The chemical problem at this site on the penicillinase repressor from Floricoccus is its mixed character. Small hydrophobic side chains lie among exposed backbone groups and acidic residues, so a binder has to cover the former without leaving the latter short of polar partners. The binder here is a nanobody. All structures and outcomes come from computational prediction and scoring, and none has been confirmed by experiment.

Target sequence: MQKINPKELEILDILWNKAVPMTSKDILEADSNLVMSTIQSTLKKLLKKELVVVDGITYSGTVLTRTYVPTLSQEEFVLNQYKGLDAKNLVSLLIANTDESNRKATISEIDKIVKEAKKSL

Starting nanobody: DVQLVESGGGLVQAGGSLRLSCAASGFTFSSTDMYWGRQAPGKGREWVSGINAGNGNIAYASSVKGRFTISRDNAKNTLYLQMNNLKPEDTALYYCVKRGGYSLGSSSSSGGALYWGQGTQVTVSS

A model of the two together, with the target as the first chain:
Amino acid sequence: MQKINPKELEILDILWNKAVPMTSKDILEADSNLVMSTIQSTLKKLLKKELVVVDGITYSGTVLTRTYVPTLSQEEFVLNQYKGLDAKNLVSLLIANTDESNRKATISEIDKIVKEAKKSL
Amino acid sequence: DVQLVESGGGLVQAGGSLRLSCAASGFTFSSTDMYWGRQAPGKGREWVSGINAGNGNIAYASSVKGRFTISRDNAKNTLYLQMNNLKPEDTALYYCVKRGGYSLGSSSSSGGALYWGQGTQVTVSS
Repeated sequence: MQKINPKELEILDILWNKAVPMTSKDILEADSNLVMSTIQSTLKKLLKKELVVVDGITYSGTVLTRTYVPTLSQEEFVLNQYKGLDAKNLVSLLIANTDESNRKATISEIDKIVKEAKKSL
Repeated sequence: DVQLVESGGGLVQAGGSLRLSCAASGFTFSSTDMYWGRQAPGKGREWVSGINAGNGNIAYASSVKGRFTISRDNAKNTLYLQMNNLKPEDTALYYCVKRGGYSLGSSSSSGGALYWGQGTQVTVSS
């Protein structure tokens, strides 16, 4: 299990929920409780741990700006951090913790995944 | 082998519309975050839009928000970009981009690398 400090997890959570690669400024704007020096030092640690990469995509104009993307989805990260998760228990908990308004849709999507998986048996 | 094949580019007048498609193969499309990027002549690459696989979150660059719509069809392994009210500054080579991540059995790609297609040219005349 890789050690992840709270600030690292906070920045990863921002990156996982944003569907666009983010600059340090984008991360700062996403969370008013962060300061730039903390963001930059935390991104450096995440780079060393290979939990983020620099995308290298340049913003328009003449300014080269680093953008960051996570290397793992949130789900991939959880599975890597915790070995031995039980699939039945995990699925049951995810359904139980889904908002009532979304539960039917979530169950329908899980059913589709199971049906597709059965085709490869 | 990962393949991203963009189509739907072309020449269009300012104010017009185009719909870009990206046919994807060689990976589990439905579990992969996908993006559109672009590169204007003489400029660096920039992000246009992205769509997460898991939570379905969508984001747009400020320059295209309200005019472009990203969508995906997981049954067809296809990513789309509907581009409306096109402007000359939208002229660029548009790329379909997949997030790297874990690719079981893939030895040619790092887990964090981004994969870029070959692109489809969009030219918007004034």

Numbering is sequential along each chain and follows no antibody scheme. At the start, the binder's Tyr35, Trp47 and Ala59 cover the target's Ala19 to Pro21 loop, while Asn52, Asn55 and Asn57 in CDR2 make hydrogen bonds at target Trp16 and Asn17. In CDR3, Arg99 and Tyr102 meet target Leu72 and Glu76, and Leu114 lies against target Asp55.

## Design 1: CDR2 and CDR3

Asn57Asp/Arg99Lys/Tyr102Lys/Leu114Gln ranks lower than the starting design. All four original residues touch the target: Asn57 bonds to its Asn17 backbone, Arg99 forms a salt bridge with its Glu76, and Tyr102 and Leu114 rest on its Leu72 and Asp55, respectively. The variant cannot be placed reliably. Lysine keeps the charge at 99 but offers fewer hydrogen-bond donors, one possible cost among several.

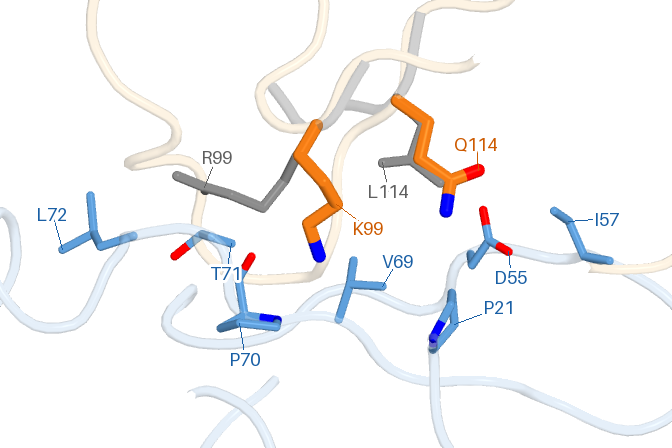
Arg99Lys/Leu114Gln is laid onto the earlier pose near target Asp55, Thr71 and Leu72, with old side chains gray, new ones orange and target residues blue. These views use one predicted model apiece and draw its polar contacts as dashes; only those that persist from model to model count as bonds in the text.

## Design 2: Positions 59 and 112

With Ala59Phe/Gly112Met, computed binding goes down. Ala59 in CDR2 fits against target Ala19 and Val20, and Gly112 in CDR3 grazes target Val53 and Thr71. A phenyl ring may crowd the space a methyl group fills, but no dependable pose emerges and the methionine could also be responsible.

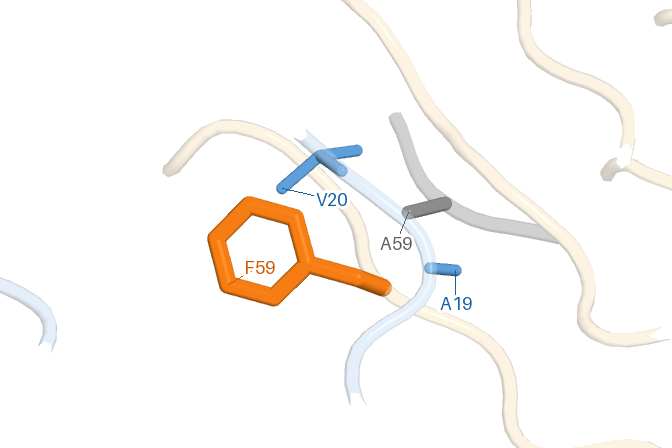
Ala59Phe is shown beside target Ala19 and Val20.

## Design 3: Relocating an arginine

Predicted affinity is lower for Ile51Leu/Arg99Ser/Gly112Ser/Leu114Arg. Ile51 and Gly112 make only marginal contact, whereas Arg99 engages target Thr71, Leu72 and Glu76, a reach serine lacks. An arginine at 114 could in principle pair with target Asp55, but the modelled complex is too uncertain to show this.

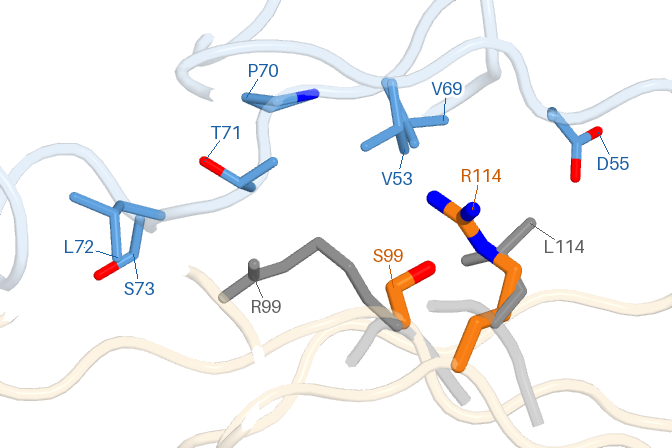
Arg99Ser/Leu114Arg is overlaid on the earlier pose, near target Asp55, Thr71 and Leu72.

## Design 4: Positions 51, 55, 99 and 101

Ile51Val/Asn55Thr/Arg99Trp/Gly101Val is inferior by the score, so the starting design remains the current lead. The changes replace the amide that bonds to target Asn17, remove the charge that pairs with target Glu76, and add bulk at Gly101, which skims that glutamate. Lost polar pairing is a plausible explanation, although the variant's placement is unresolved.

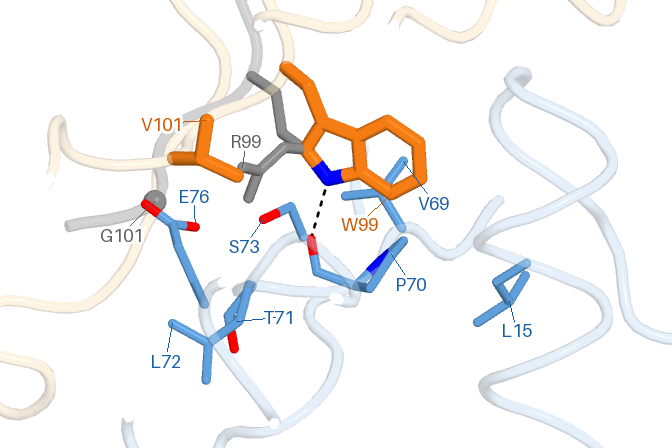
Arg99Trp/Gly101Val appears with target Leu15, Val69 to Ser73, and Glu76.

## Design 5: Positions 100 and 108

Gly100Pro/Ser108Ile ranks higher and becomes the current lead. Neither original CDR3 residue has a consistent partner. Now Pro100 sits against target Thr71, and Ile108 against target Glu76 and Leu79. Both add nonpolar contact, and proline may also stiffen the loop, but their contributions cannot be separated here.

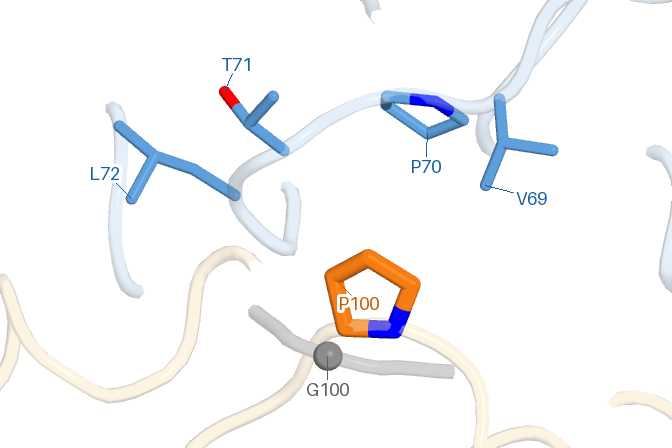
Gly100Pro is shown by target Val69 to Leu72, with the old binder laid onto the new pose.

## Design 6: Lysine at 112

Computed binding goes up with Gly112Lys, which is carried forward. The glycine only brushes target Thr71 and the lysine holds no lasting contact, so direct interactions do not explain the gain.

In this new lead, the binder's Arg99 sits differently than at the start. It lies on target Pro70 and bonds to the backbone of target Leu15, Lys18 and Ala19, a natural role for a guanidinium group, which can donate to several carbonyls at once.

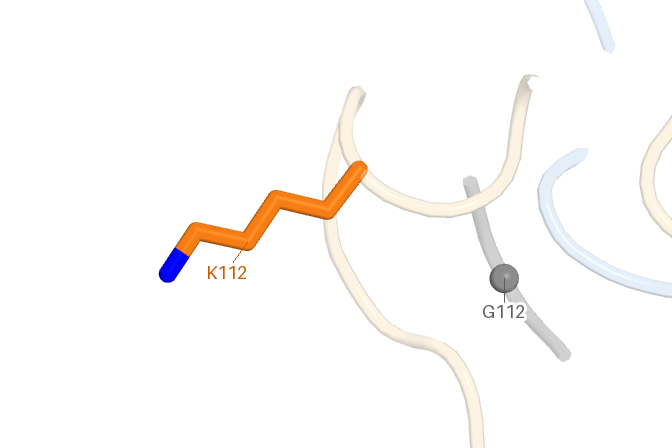
Gly112Lys is shown with the old binder laid onto the new pose and no target residue near enough to draw.

## Design 7: Along CDR3

Tyr102Phe/Ser109Glu/Ser110Gly/Leu114Ala ranks worse than the current lead. Phe102 preserves the tyrosine's packing and backbone hydrogen bond with target Glu76, and position 109 stays unengaged. Gly110 loses a faint contact with target Thr71, as Ala114 does with target Val69, while the binder's Asp33 gains one with target Ala19. These small losses may matter, as may adding negative charge near an acidic site.

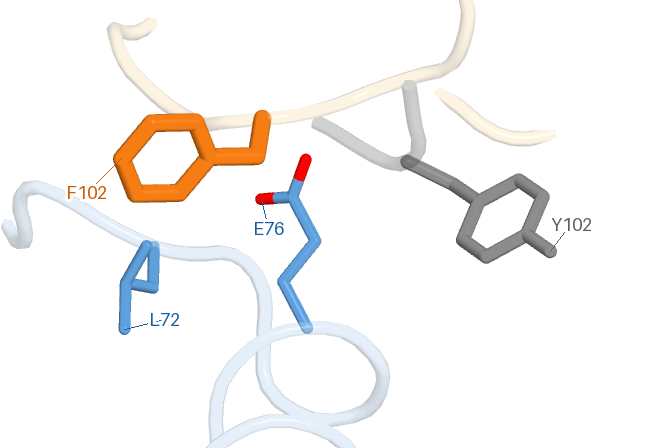
Tyr102Phe appears beside target Leu72 and Glu76, with the old binder superposed on the new pose.

## Design 8: Positions 57 and 108

For Asn57Ser/Ile108Leu, predicted affinity is lower. The shorter Ser57 gives up the hydrogen bond to the target's Asn17 backbone and merely grazes its Ala19, while the binder's Asn52 switches from the backbone of target Ala19 to that of Asn17. Ile108 only skims target Leu72 in the current lead, whereas Leu108 settles on target Leu79. The disturbed CDR2 bonding may outweigh that packing, though neither change is tested alone.

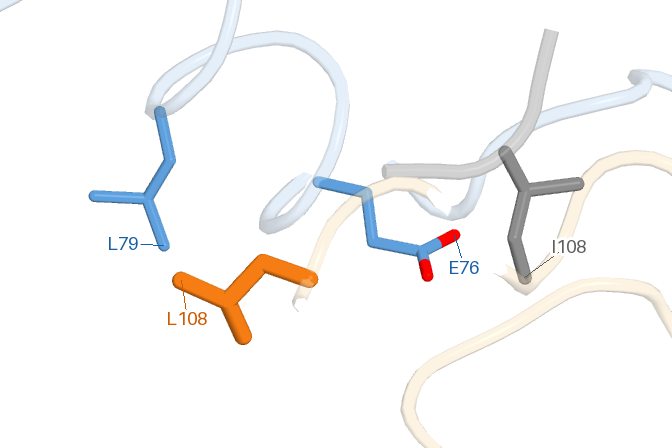
Ile108Leu is shown near target Glu76 and Leu79, with the old binder laid onto the new pose.

## Design 9: Glycine at 110

On its own, Ser110Gly ranks lower. The light contact with target Thr71 disappears, the binder shifts, and its Arg99 loses the bond to the target's Leu15 backbone. New framework contacts, from Arg45 to target Thr58 and from Trp47 and Trp116 to target Ile57, do not compensate. Glycine's flexibility may unsettle CDR3.

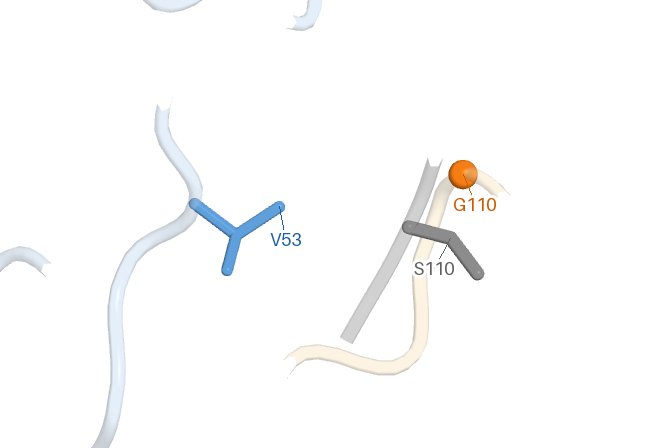
Ser110Gly is shown with target Val53.

## Design 10: Three aspartates and a valine

Computed binding goes down sharply with Gly50Asp/Arg99Asp/Ser109Asp/Gly111Val. Gly50 lies close to target Ala19 and Val20, while Ser109 and Gly111 have no regular partners. Aspartate cannot donate the hydrogen bonds that Arg99 gives the target backbone, and the added carboxylates may repel the site's acidic residues. With no credible pose, the loss cannot be assigned to one change.

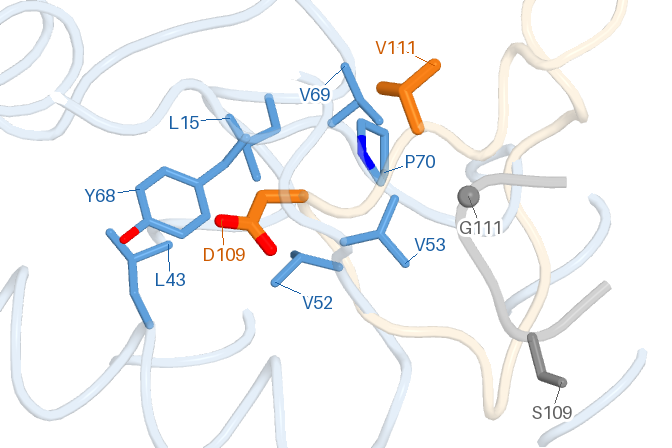
Ser109Asp/Gly111Val is overlaid on the earlier pose, with target residues including Val53, Tyr68, Val69 and Pro70.

## Design 11: Isoleucine at 100

By the score, Pro100Ile is inferior to the current lead. Isoleucine does not keep proline's contact with target Thr71, and the binder moves. Arg99 loses its bonds to the backbone of target Leu15 and Lys18 and finds that of Pro70. At target Ala19, Asn52 loses its bond while Ala59 gains packing. Hydrophobicity alone seems insufficient here, suggesting that proline's ring shapes the loop.

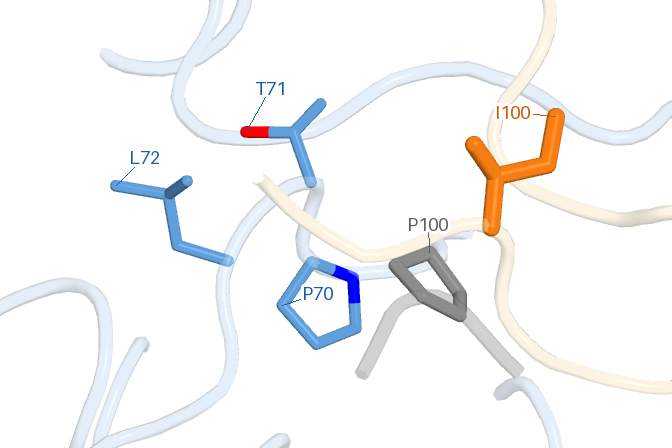
Pro100Ile appears beside target Pro70, Thr71 and Leu72.

## Design 12: Arginine at 50

Gly50Arg ranks far worse. This CDR2 glycine just reaches target Ala19 and Val20, and with arginine in its place the binder has no well-defined position. A long, charged side chain probably finds neither room nor a partner on that small nonpolar patch. The aspartate in design 10 may face a similar difficulty.

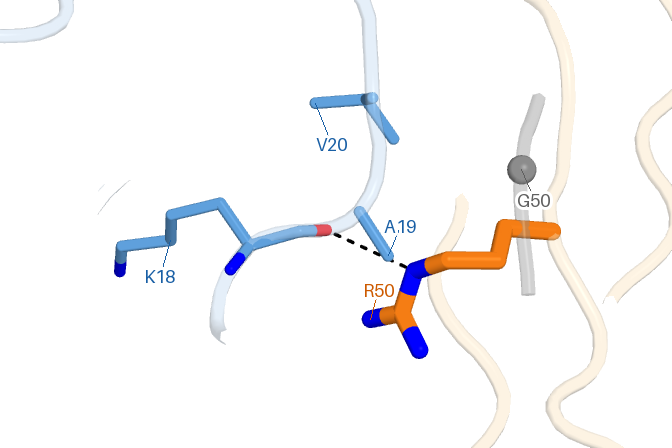
Gly50Arg is shown against target Lys18, Ala19 and Val20.

## Design 13: Leucine at 111

Predicted affinity is lower with Gly111Leu. Neither residue contacts the target consistently, yet the pose changes. The binder's Arg99 trades its bonds to the backbone of target Leu15 and Lys18 for a salt bridge with target Glu76. Pro100 gains contact with target Val69, and Asn52 loses its bond to target Ala19. The effect appears indirect, and suggests that the salt bridge does not make up for those backbone bonds.

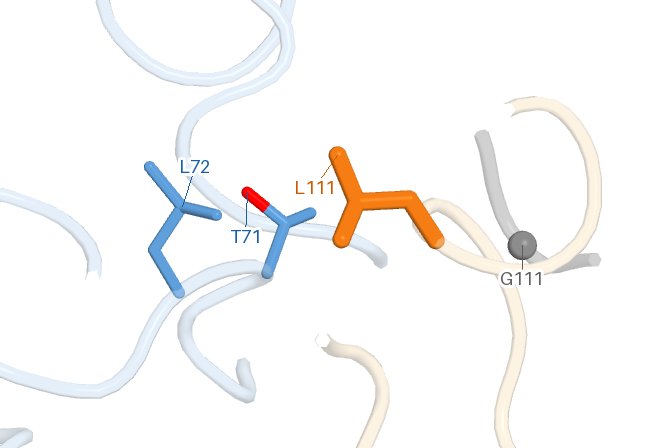
Gly111Leu appears near target Thr71 and Leu72, with the old binder superposed on the new pose.

## Design 14: Arginine at 100

Pro100Arg sends computed binding far down. Proline's packing against target Thr71 gives way to glancing contacts with Thr71 and Glu76, without a salt bridge. As with isoleucine, the binder shifts and Ala59 meets target Ala19, while Arg99 and Asn52 lose the same backbone bonds. This again points to proline's geometry, although the contacts do not explain why arginine costs more.

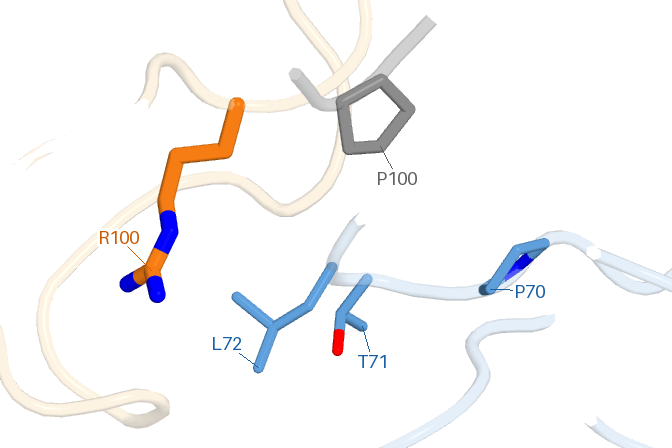
Pro100Arg is shown by target Pro70, Thr71 and Leu72.

## Design 15: Leucine at 101

Gly101Leu ranks lower than the current lead. Glycine lightly touches target Ser73 and Glu76, whereas leucine finds no stable partner. In the shifted complex, Ala59 gains packing at target Ala19, but Asn52 loses its bond there and Arg99 lets go of target Leu15 and Lys18. The turn following Pro100 may depend on glycine's small size or backbone freedom.

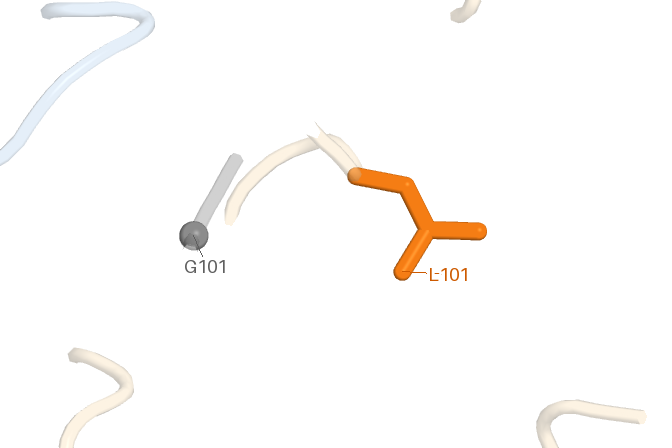
Gly101Leu is shown with the old binder laid onto the new pose and no target residue within drawing range.

## Design 16: CDR1 and CDR3

Thr28Ile/Tyr102Asn/Ser106Val/Gly111Arg is superior by the score, and all four changes enter the current lead. Ile28 in CDR1 makes a hydrophobic contact with target Ile113, where threonine had no partner. Asn102 retains only a slight touch on target Glu76 in place of tyrosine's packing and backbone bond, and position 106 stays unengaged. Position 111, previously free, now grazes the same glutamate with a complementary charge. The new packing and charge are both plausible contributors, but neither is isolated.

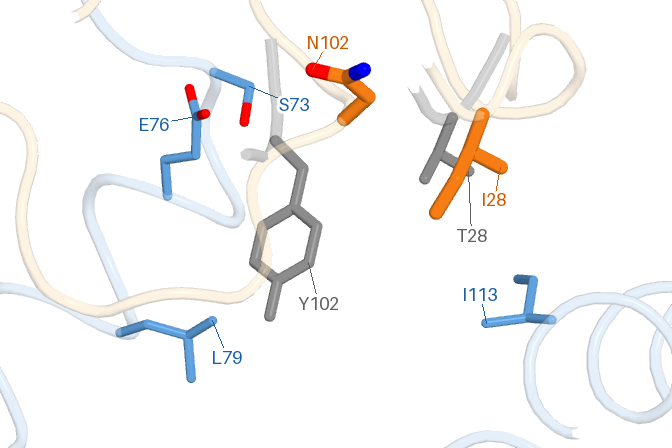
Thr28Ile/Tyr102Asn appears with target Ser73, Glu76, Leu79 and Ile113.

## Design 17: Positions 103 and 108

Ser103Leu/Ile108Thr leaves predicted affinity essentially unchanged, and the current lead stays. Ser103's backbone bond to target Glu76 and Ile108's packing against target Leu72 both vanish, and neither replacement finds a partner. The contacts do not explain the even result, though it suggests these two interactions are dispensable.

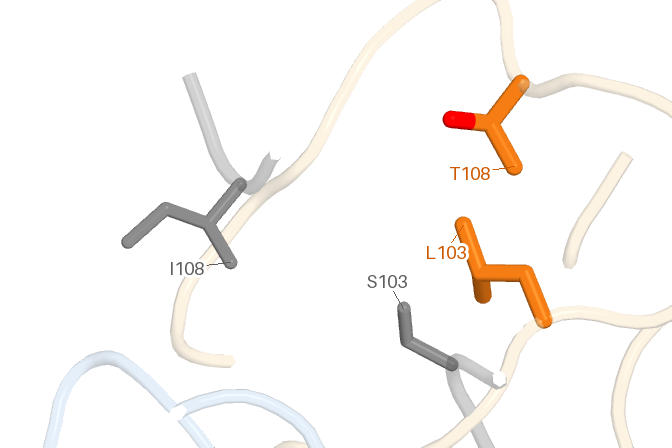
Ser103Leu/Ile108Thr is shown with the old binder laid onto the new pose and no target residue close enough to draw.

## The resulting nanobody and the target's preferences

Design 16 is the best overall, carrying Thr28Ile/Gly100Pro/Tyr102Asn/Ser106Val/Ser108Ile/Gly111Arg/Gly112Lys. It ranks far higher than the start, and its interface is predicted with moderate confidence.

Final sequence: DVQLVESGGGLVQAGGSLRLSCAASGFIFSSTDMYWGRQAPGKGREWVSGINAGNGNIAYASSVKGRFTISRDNAKNTLYLQMNNLKPEDTALYYCVKRPGNSLGVSISSRKALYWGQGTQVTVSS

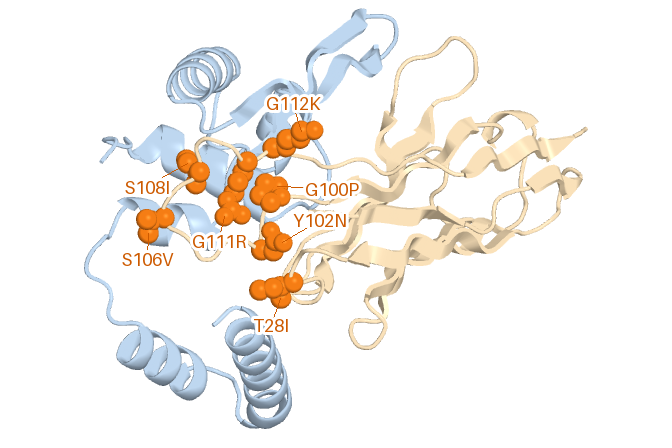
The whole final complex shows the target in pale blue, the binder in pale orange and the side chains that differ from the start as orange spheres.

The predictions favor a binder that covers the target's Ala19 to Pro21 loop with aromatic Tyr35 and Trp47 and a small Ala59, and supplies hydrogen bonds around it. The amides of Asn52 and Asn55 serve target Trp16 and Asn17, while Arg99 reaches the backbone of target Leu15, Lys18 and Ala19. Every design replacing Arg99 ranks lower, though always with other changes, and so does each single change seen to break some of those bonds.

Nonpolar contacts complete the modelled interface: Pro100, Ile108 and Ala113 on the target's Thr71 and Leu72 stretch, Leu114 on its Asp55 and Val69, and Ile28 on its Ile113. Of these, proline at 100 has the best support. Lysine at 112 is also favored, for reasons the contacts leave open, but positive charge does not help everywhere. The predictions argue most strongly against arginine at 50 or 100 and the aspartate-rich combination, and also against leucine at 101 or 111 and glycine at 110. They favor keeping glycine at 50 and preserving the run of Arg99, Pro100 and Gly101.